# Refining a minibinder against a Saccharopolyspora DUF5753 protein

Target, a DUF5753 domain-containing protein (possibly a single domain of it): MPGLLQAADYARAVFRIQAELLQAPDSDIEASVRVRLQRQQVLYQGKEIELIVSQHALQHPVAPPDAMLGQLDRLVSAVDIPGLRFGVLPAFRRLPNITMNGFTMFDDLVQVEHVSAELTIDDPEQVAIYHRLMDRLWLVACEGDEARAILHQLAAEYRHQTEG

Starting binder, 72 residues: GRIRILVPEYEDEEFRDFQRVTSMILFKVLRGIPLTAADKERLRDLRERVAKTSVPGVIFIDAMIKRFGIFQ

At the site, the binder's strand (residues 3–7) paired with target Glu50–Ser54 on one side and Phe103–Met105 on the other. Its first helix lay against target Met100, Asn101 and His114–Ala117, and its third against Leu119, Ile129 and Tyr130.

All structures and effects on binding were computed, and none was measured. Each candidate was compared with the parent, the best design up to that point.

## Candidate 1

E14Y + F18L + L26K altered the first helix. Binder Glu14 grazed target Met100, Phe18 rested on Met100 and Asn101, and Leu26 on His114 and Ala117. With these swaps, predicted affinity fell sharply. No reliable binding arrangement emerged, but losing a ring and charging a nonpolar contact could both have hurt.

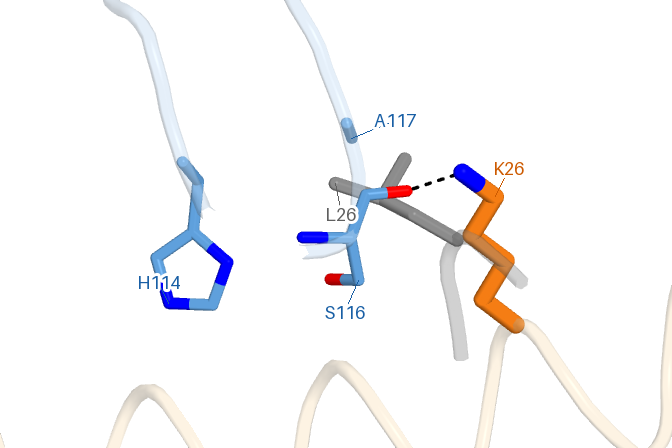
L26K near target His114, Ser116 and Ala117, with the old side chain gray, the new one orange and target residues blue. Dashes in these pictures mark polar contacts in a single prediction; the text follows the consensus of the predictions, so the two can differ.

## Candidate 2

In I3T + R31F + S54Y, binder Ile3 had lain against target Phe106, Arg31 had no lasting partner, and Ser54 had hydrogen-bonded to the Ile98 backbone. The computed effect was strongly unfavorable, leaving the binder's placement uncertain. Threonine may have covered Phe106 poorly, or tyrosine crowded the target loop.

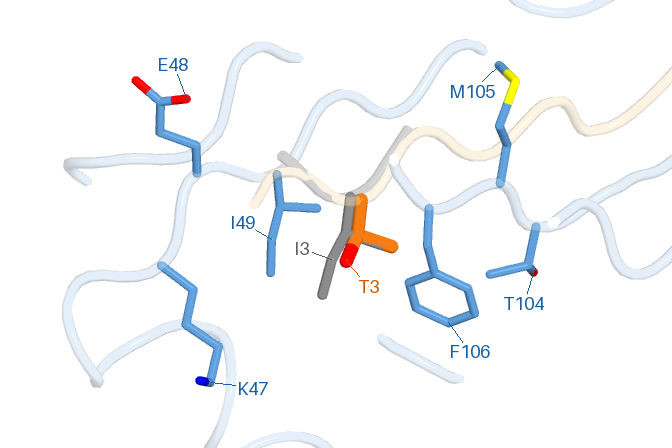
I3T near target Glu48, Ile49 and Phe106.

## Candidate 3

F15R + L26F + S54Q replaced binder residues touching target Met100, His114/Ala117 and Ile98/Met100, respectively. This candidate was predicted to bind more loosely. Binder Arg15 bonded to the backbone of target Thr99 and Met100, and Phe26 additionally reached Ser116 and Leu119. However, Gln54 lacked serine's hydrogen bond and three contacts elsewhere vanished, perhaps outweighing those gains.

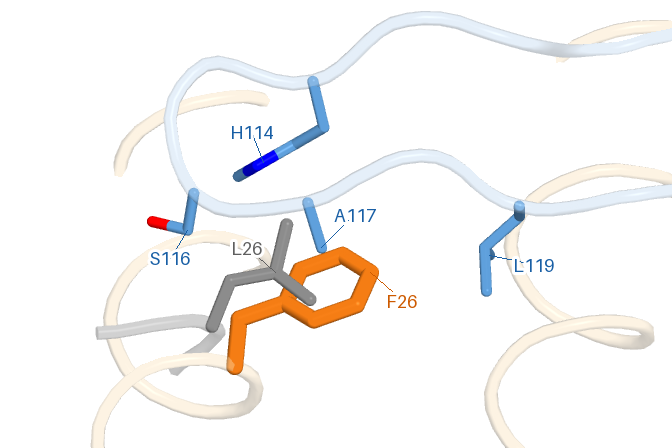
L26F near target His114, Ser116, Ala117 and Leu119.

## Candidate 4

P8V + D12S + A63E changed binder Pro8, which sat on target Asn101 and Gly102, along with Asp12 and Ala63, which brushed Ile98 and Leu119/Ile121, respectively. Under these swaps the modelled interface became stronger, and this became the parent.

Binder Val8 kept the Asn101 contact, Ser12 had no steady partner, and Glu63 settled against target Leu119, presumably through its nonpolar stem. Binder Glu9 also gained a hydrogen bond to target His60. Either gain might have helped.

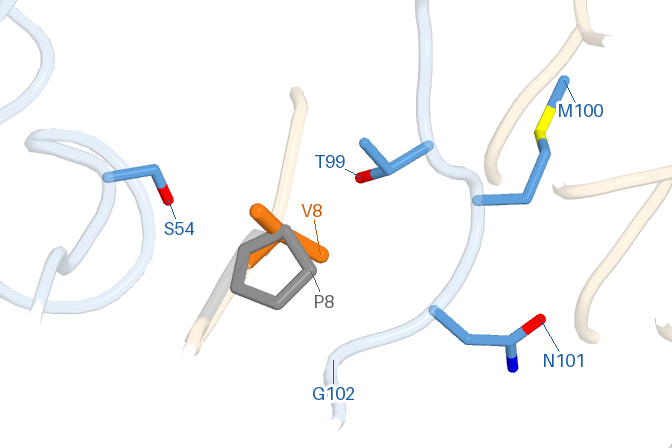
P8V near target Asn101 and Gly102.

## Candidate 5

Before R4N + L26H + G57L, binder Arg4 formed salt bridges with target Glu50 and Asp135 and bonded to His131. Leu26 lay on His114 and Ala117, while Gly57 skimmed Thr99 and Met100. Affinity was expected to drop steeply, and the model found no dependable complex. Short, neutral asparagine could not replace those salt bridges, a plausible contributor.

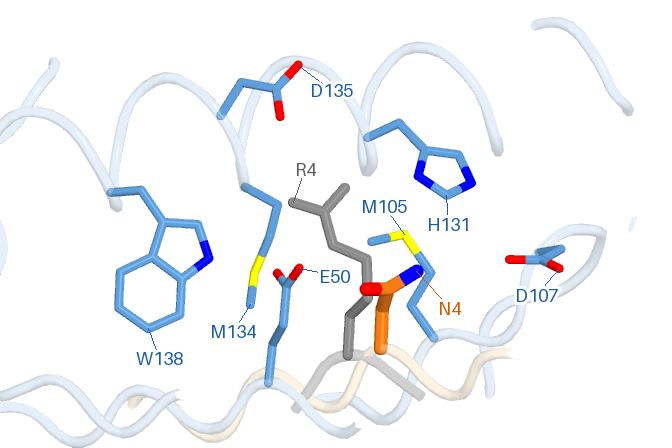
R4N near target Glu50, His131 and Asp135.

## Candidate 6

V7G + L26F + P56Q replaced binder Val7, on target Pro2 and Val53; Leu26, on His114 and Ala117; and Pro56, on Thr99, Tyr130 and Leu133. The predicted effect was favorable, and all three swaps were carried forward.

Binder Gly7 gave up side-chain packing but preserved strand pairing, Gln56 hydrogen-bonded to target Asn97, and Phe26 again extended to Ser116 and Leu119. The broader ring may have helped, although candidate 3 showed that it did not guarantee improvement.

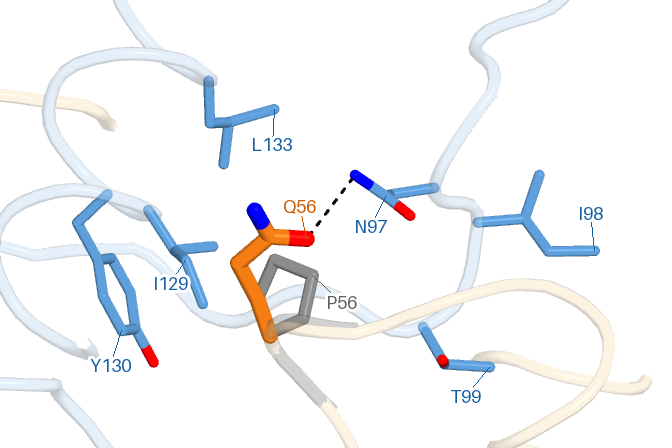
P56Q near target Asn97, Ile129, Tyr130 and Leu133.

## Candidate 7

R2L + E63K removed binder Arg2, salt-bridged to target Glu50, and Glu63, which leaned on Leu119 and Ile121. The result was predicted to bind far more loosely and had no trustworthy pose. Leaving the acidic Glu48/Glu50 patch without this arginine was a likely cost, though the charge reversal at binder position 63 may also have mattered.

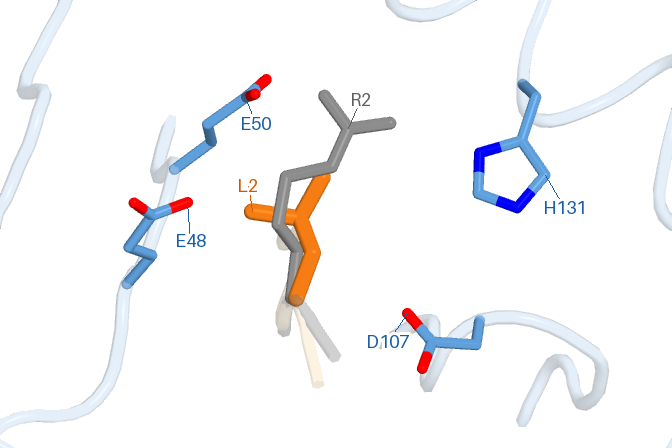
R2L near target Glu48 and Glu50.

## Candidate 8

F15N + F18Y changed the binder rings touching target Met100 and Asn101, respectively. Under this pair, the computed interface weakened. Binder Tyr18 touched both target residues and hydrogen-bonded to Asn101, while Asn15 still met Met100. The contacts did not explain the decline, though asparagine offered methionine much less nonpolar surface.

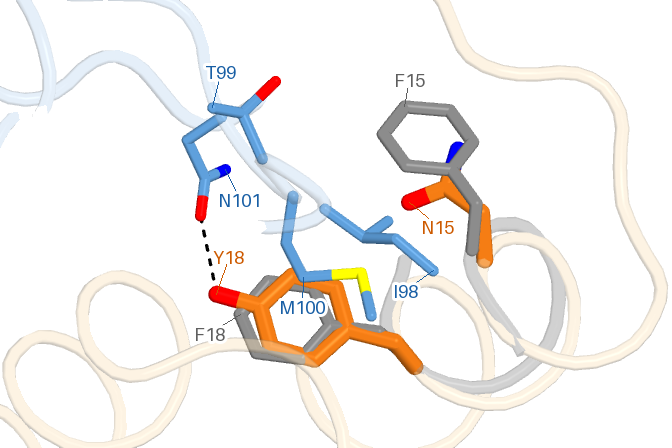
F18Y and F15N near target Met100 and Asn101.

## Candidate 9

R2N + F18L + V50H affected binder Arg2's salt bridge to target Glu50, Phe18's contact with Asn101, and Val50, which had no steady partner. Predicted affinity decreased greatly, with no convincing complex. Losing Arg2 and introducing Leu18 had each accompanied an earlier setback, so both remained suspects.

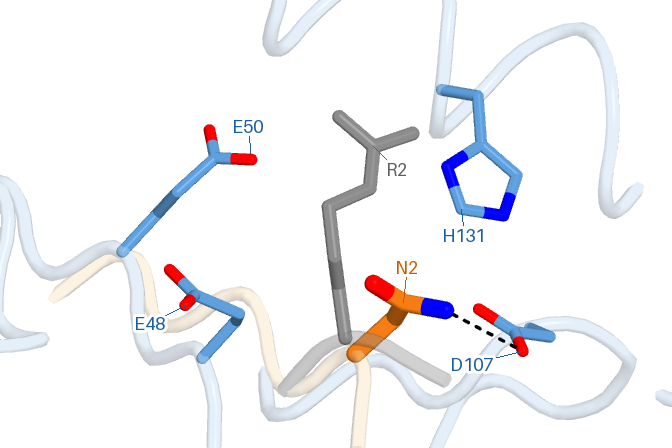
R2N near target Glu48 and Glu50.

## Candidate 10

I3E + T22V + S54D replaced binder Ile3, against target Phe106; Thr22, hydrogen-bonded to His114; and Ser54, now only grazing the loop around Thr99. The modelled effect was very unfavorable, and the pose was unresolved. Glutamate probably suited neither Phe106 nor the nearby target acids, and valine lacked threonine's bonding hydroxyl.

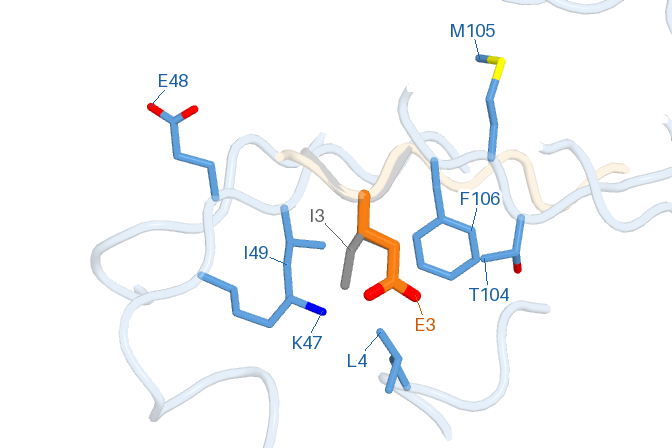
I3E near target Glu48 and Phe106.

## Candidate 11

Before I5K + Q19Y + E63I, binder Ile5 nestled among target Pro2, Leu4 and Leu51, Gln19 brushed Asn101 and His114, and Glu63 met Leu119 and Ile121. Much looser binding was predicted, without a credible placement. Burying lysine's charge in a hydrophobic cluster was one likely penalty.

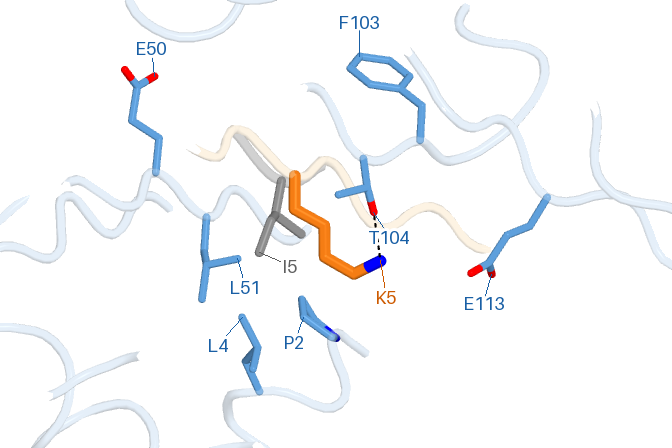
I5K near target Pro2, Leu4 and Leu51.

## Candidate 12

L6Y + E11L + Q56M changed binder Leu6, among target Ile52, Phe103 and Leu137; Glu11, on His56; and Gln56, bonded to Asn97 and Tyr130. Under these swaps the modelled interface became much weaker.

Binder Tyr6 additionally reached target Leu89 and Thr99, but Leu11 left His56, Met56 made no hydrogen bonds, and Glu9 lost its bond to His60. Tyrosine may have been too large or polar for its pocket despite touching more of it.

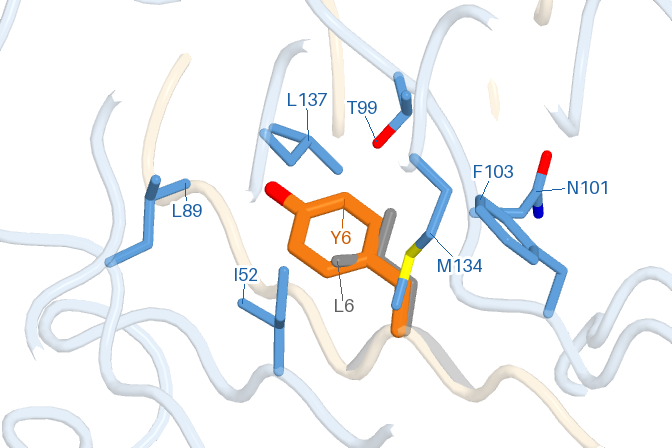
L6Y near target Ile52, Leu89, Phe103 and Leu137.

## Candidate 13

F15Y + R20E + L30Q replaced binder Phe15, on target Met100; Arg20, without a stable contact; and Leu30, on Ser116. Predicted affinity increased, making this the parent.

Binder Tyr15 kept a ring against Met100, Glu20 remained unengaged, and Gln30 hydrogen-bonded to the target Ser116 backbone. Binder Tyr10 and Gln56 also gained bonds to the backbone of target Thr99 and Asn101, respectively. Better pairing with exposed backbone groups may have contributed.

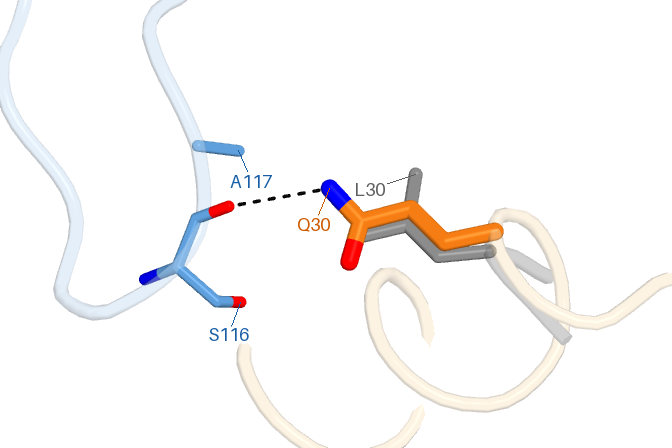
L30Q near target Ser116 and Ala117.

## Candidate 14

In Q56A + M64I, binder Gln56 had been hydrogen-bonding to target Met100, Asn101 and Tyr130, while Met64 just reached Leu119. The computed effect was favorable, and both swaps were kept.

Binder Ala56 lost those bonds but stayed against target Thr99 and Tyr130, Ile64 remained marginal, and Val55 gained contact with Leu133. The contacts offered no clear explanation; possibly helix-friendly alanine fitted without the cost of burying an amide.

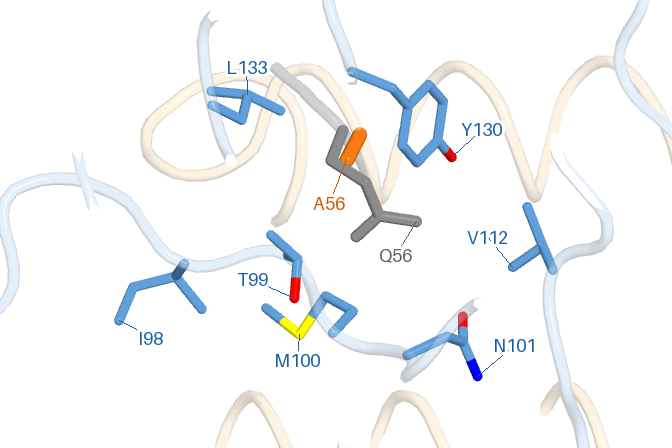
Q56A near target Thr99, Asn101 and Tyr130.

## Candidate 15

R4Q + Y15V + A56V replaced binder Arg4, bridging target Glu50 and Asp135; Tyr15, on Met100; and Ala56, on Thr99 and Tyr130. This design was expected to bind far more loosely.

Binder Gln4 retained a bond to target His131 but neither salt bridge. Val15 still touched Met100 and Val56 added Leu133, yet Tyr10 lost its hold on Ile98 and Thr99. As in candidate 5, the missing charge at position 4 was a plausible cause, though never isolated.

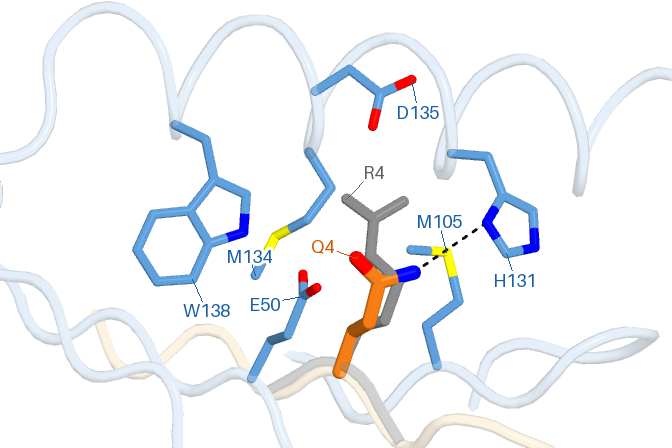
R4Q near target Glu50, His131 and Asp135.

## Candidate 16

V8L + F26N + Q30S changed binder Val8, against target Ser54 and Asn101; Phe26, spanning His114 to Leu119; and Gln30, bonded to Ser116. Under these swaps the predicted interface weakened greatly.

Binder Asn26 scarcely reached its patch and Ser30 lost its partner, probably loosening the first helix's grip. Leu8 moved against target Thr99 and Met100, perhaps displacing binder Tyr10, whose Ile98 and Thr99 contacts disappeared.

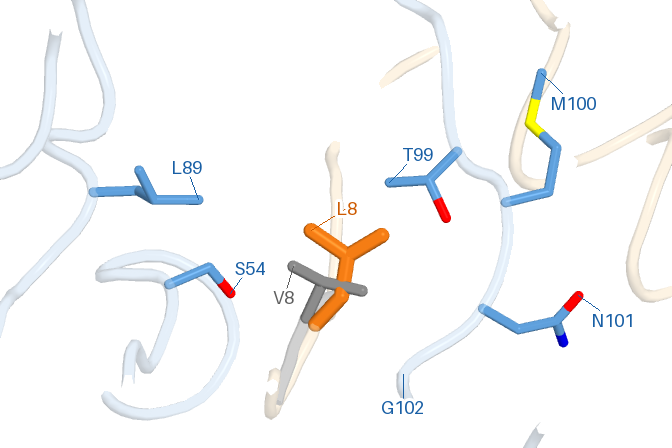
V8L near target Thr99, Met100 and Asn101.

## The final design

Candidate 14 was the best overall, with a confidently modelled interface and far stronger predicted binding than the start. It carried V7G + P8V + D12S + F15Y + R20E + L26F + L30Q + P56A + A63E + M64I.

Final sequence: GRIRILGVEYESEEYRDFQEVTSMIFFKVQRGIPLTAADKERLRDLRERVAKTSVAGVIFIDEIIKRFGIFQ

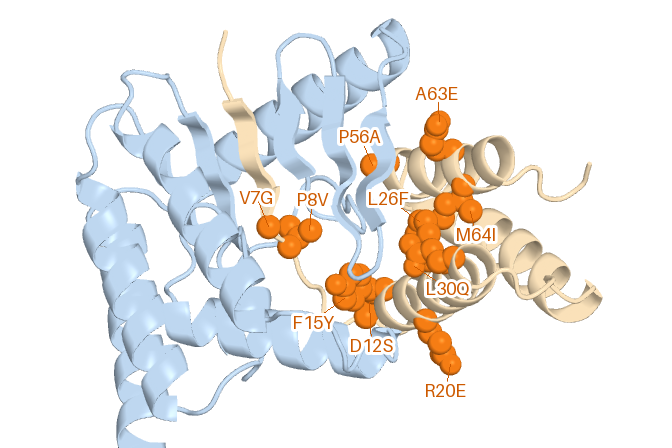
The final complex, with the target pale blue, the binder pale orange and side chains differing from the start as orange spheres.

## What the target wants

Because swaps always came in groups, these preferences are inferences. The predictions favored a binder strand paired along both edges, with Arg2 and Arg4 facing target Glu50 and Asp135. Aliphatic Ile3, Ile5 and Leu6 suited the surfaces around target Phe106, Leu51 and Phe103. Just beyond, the favored binder had a compact Val8, with Glu9 and Tyr10 bonding to target His60 and Thr99.

On the first helix, the predictions favored aromatic rings at binder positions 15, 18 and 26, covering target Met100, Asn101 and the His114–Leu119 patch, with Thr22 and Gln30 bonding to His114 and Ser116. Around the third helix, they favored small Ser54 and Ala56 beside target Ile98, Thr99 and Tyr130, and Glu63 against Leu119. Binder Ile59 and Phe60 supplied hydrophobic packing there but were never varied.

The predictions argued against neutralizing either strand arginine, making the strand's hydrophobic positions polar, removing the helix rings or enlarging Ser54. Additional contacts alone did not ensure better predicted binding.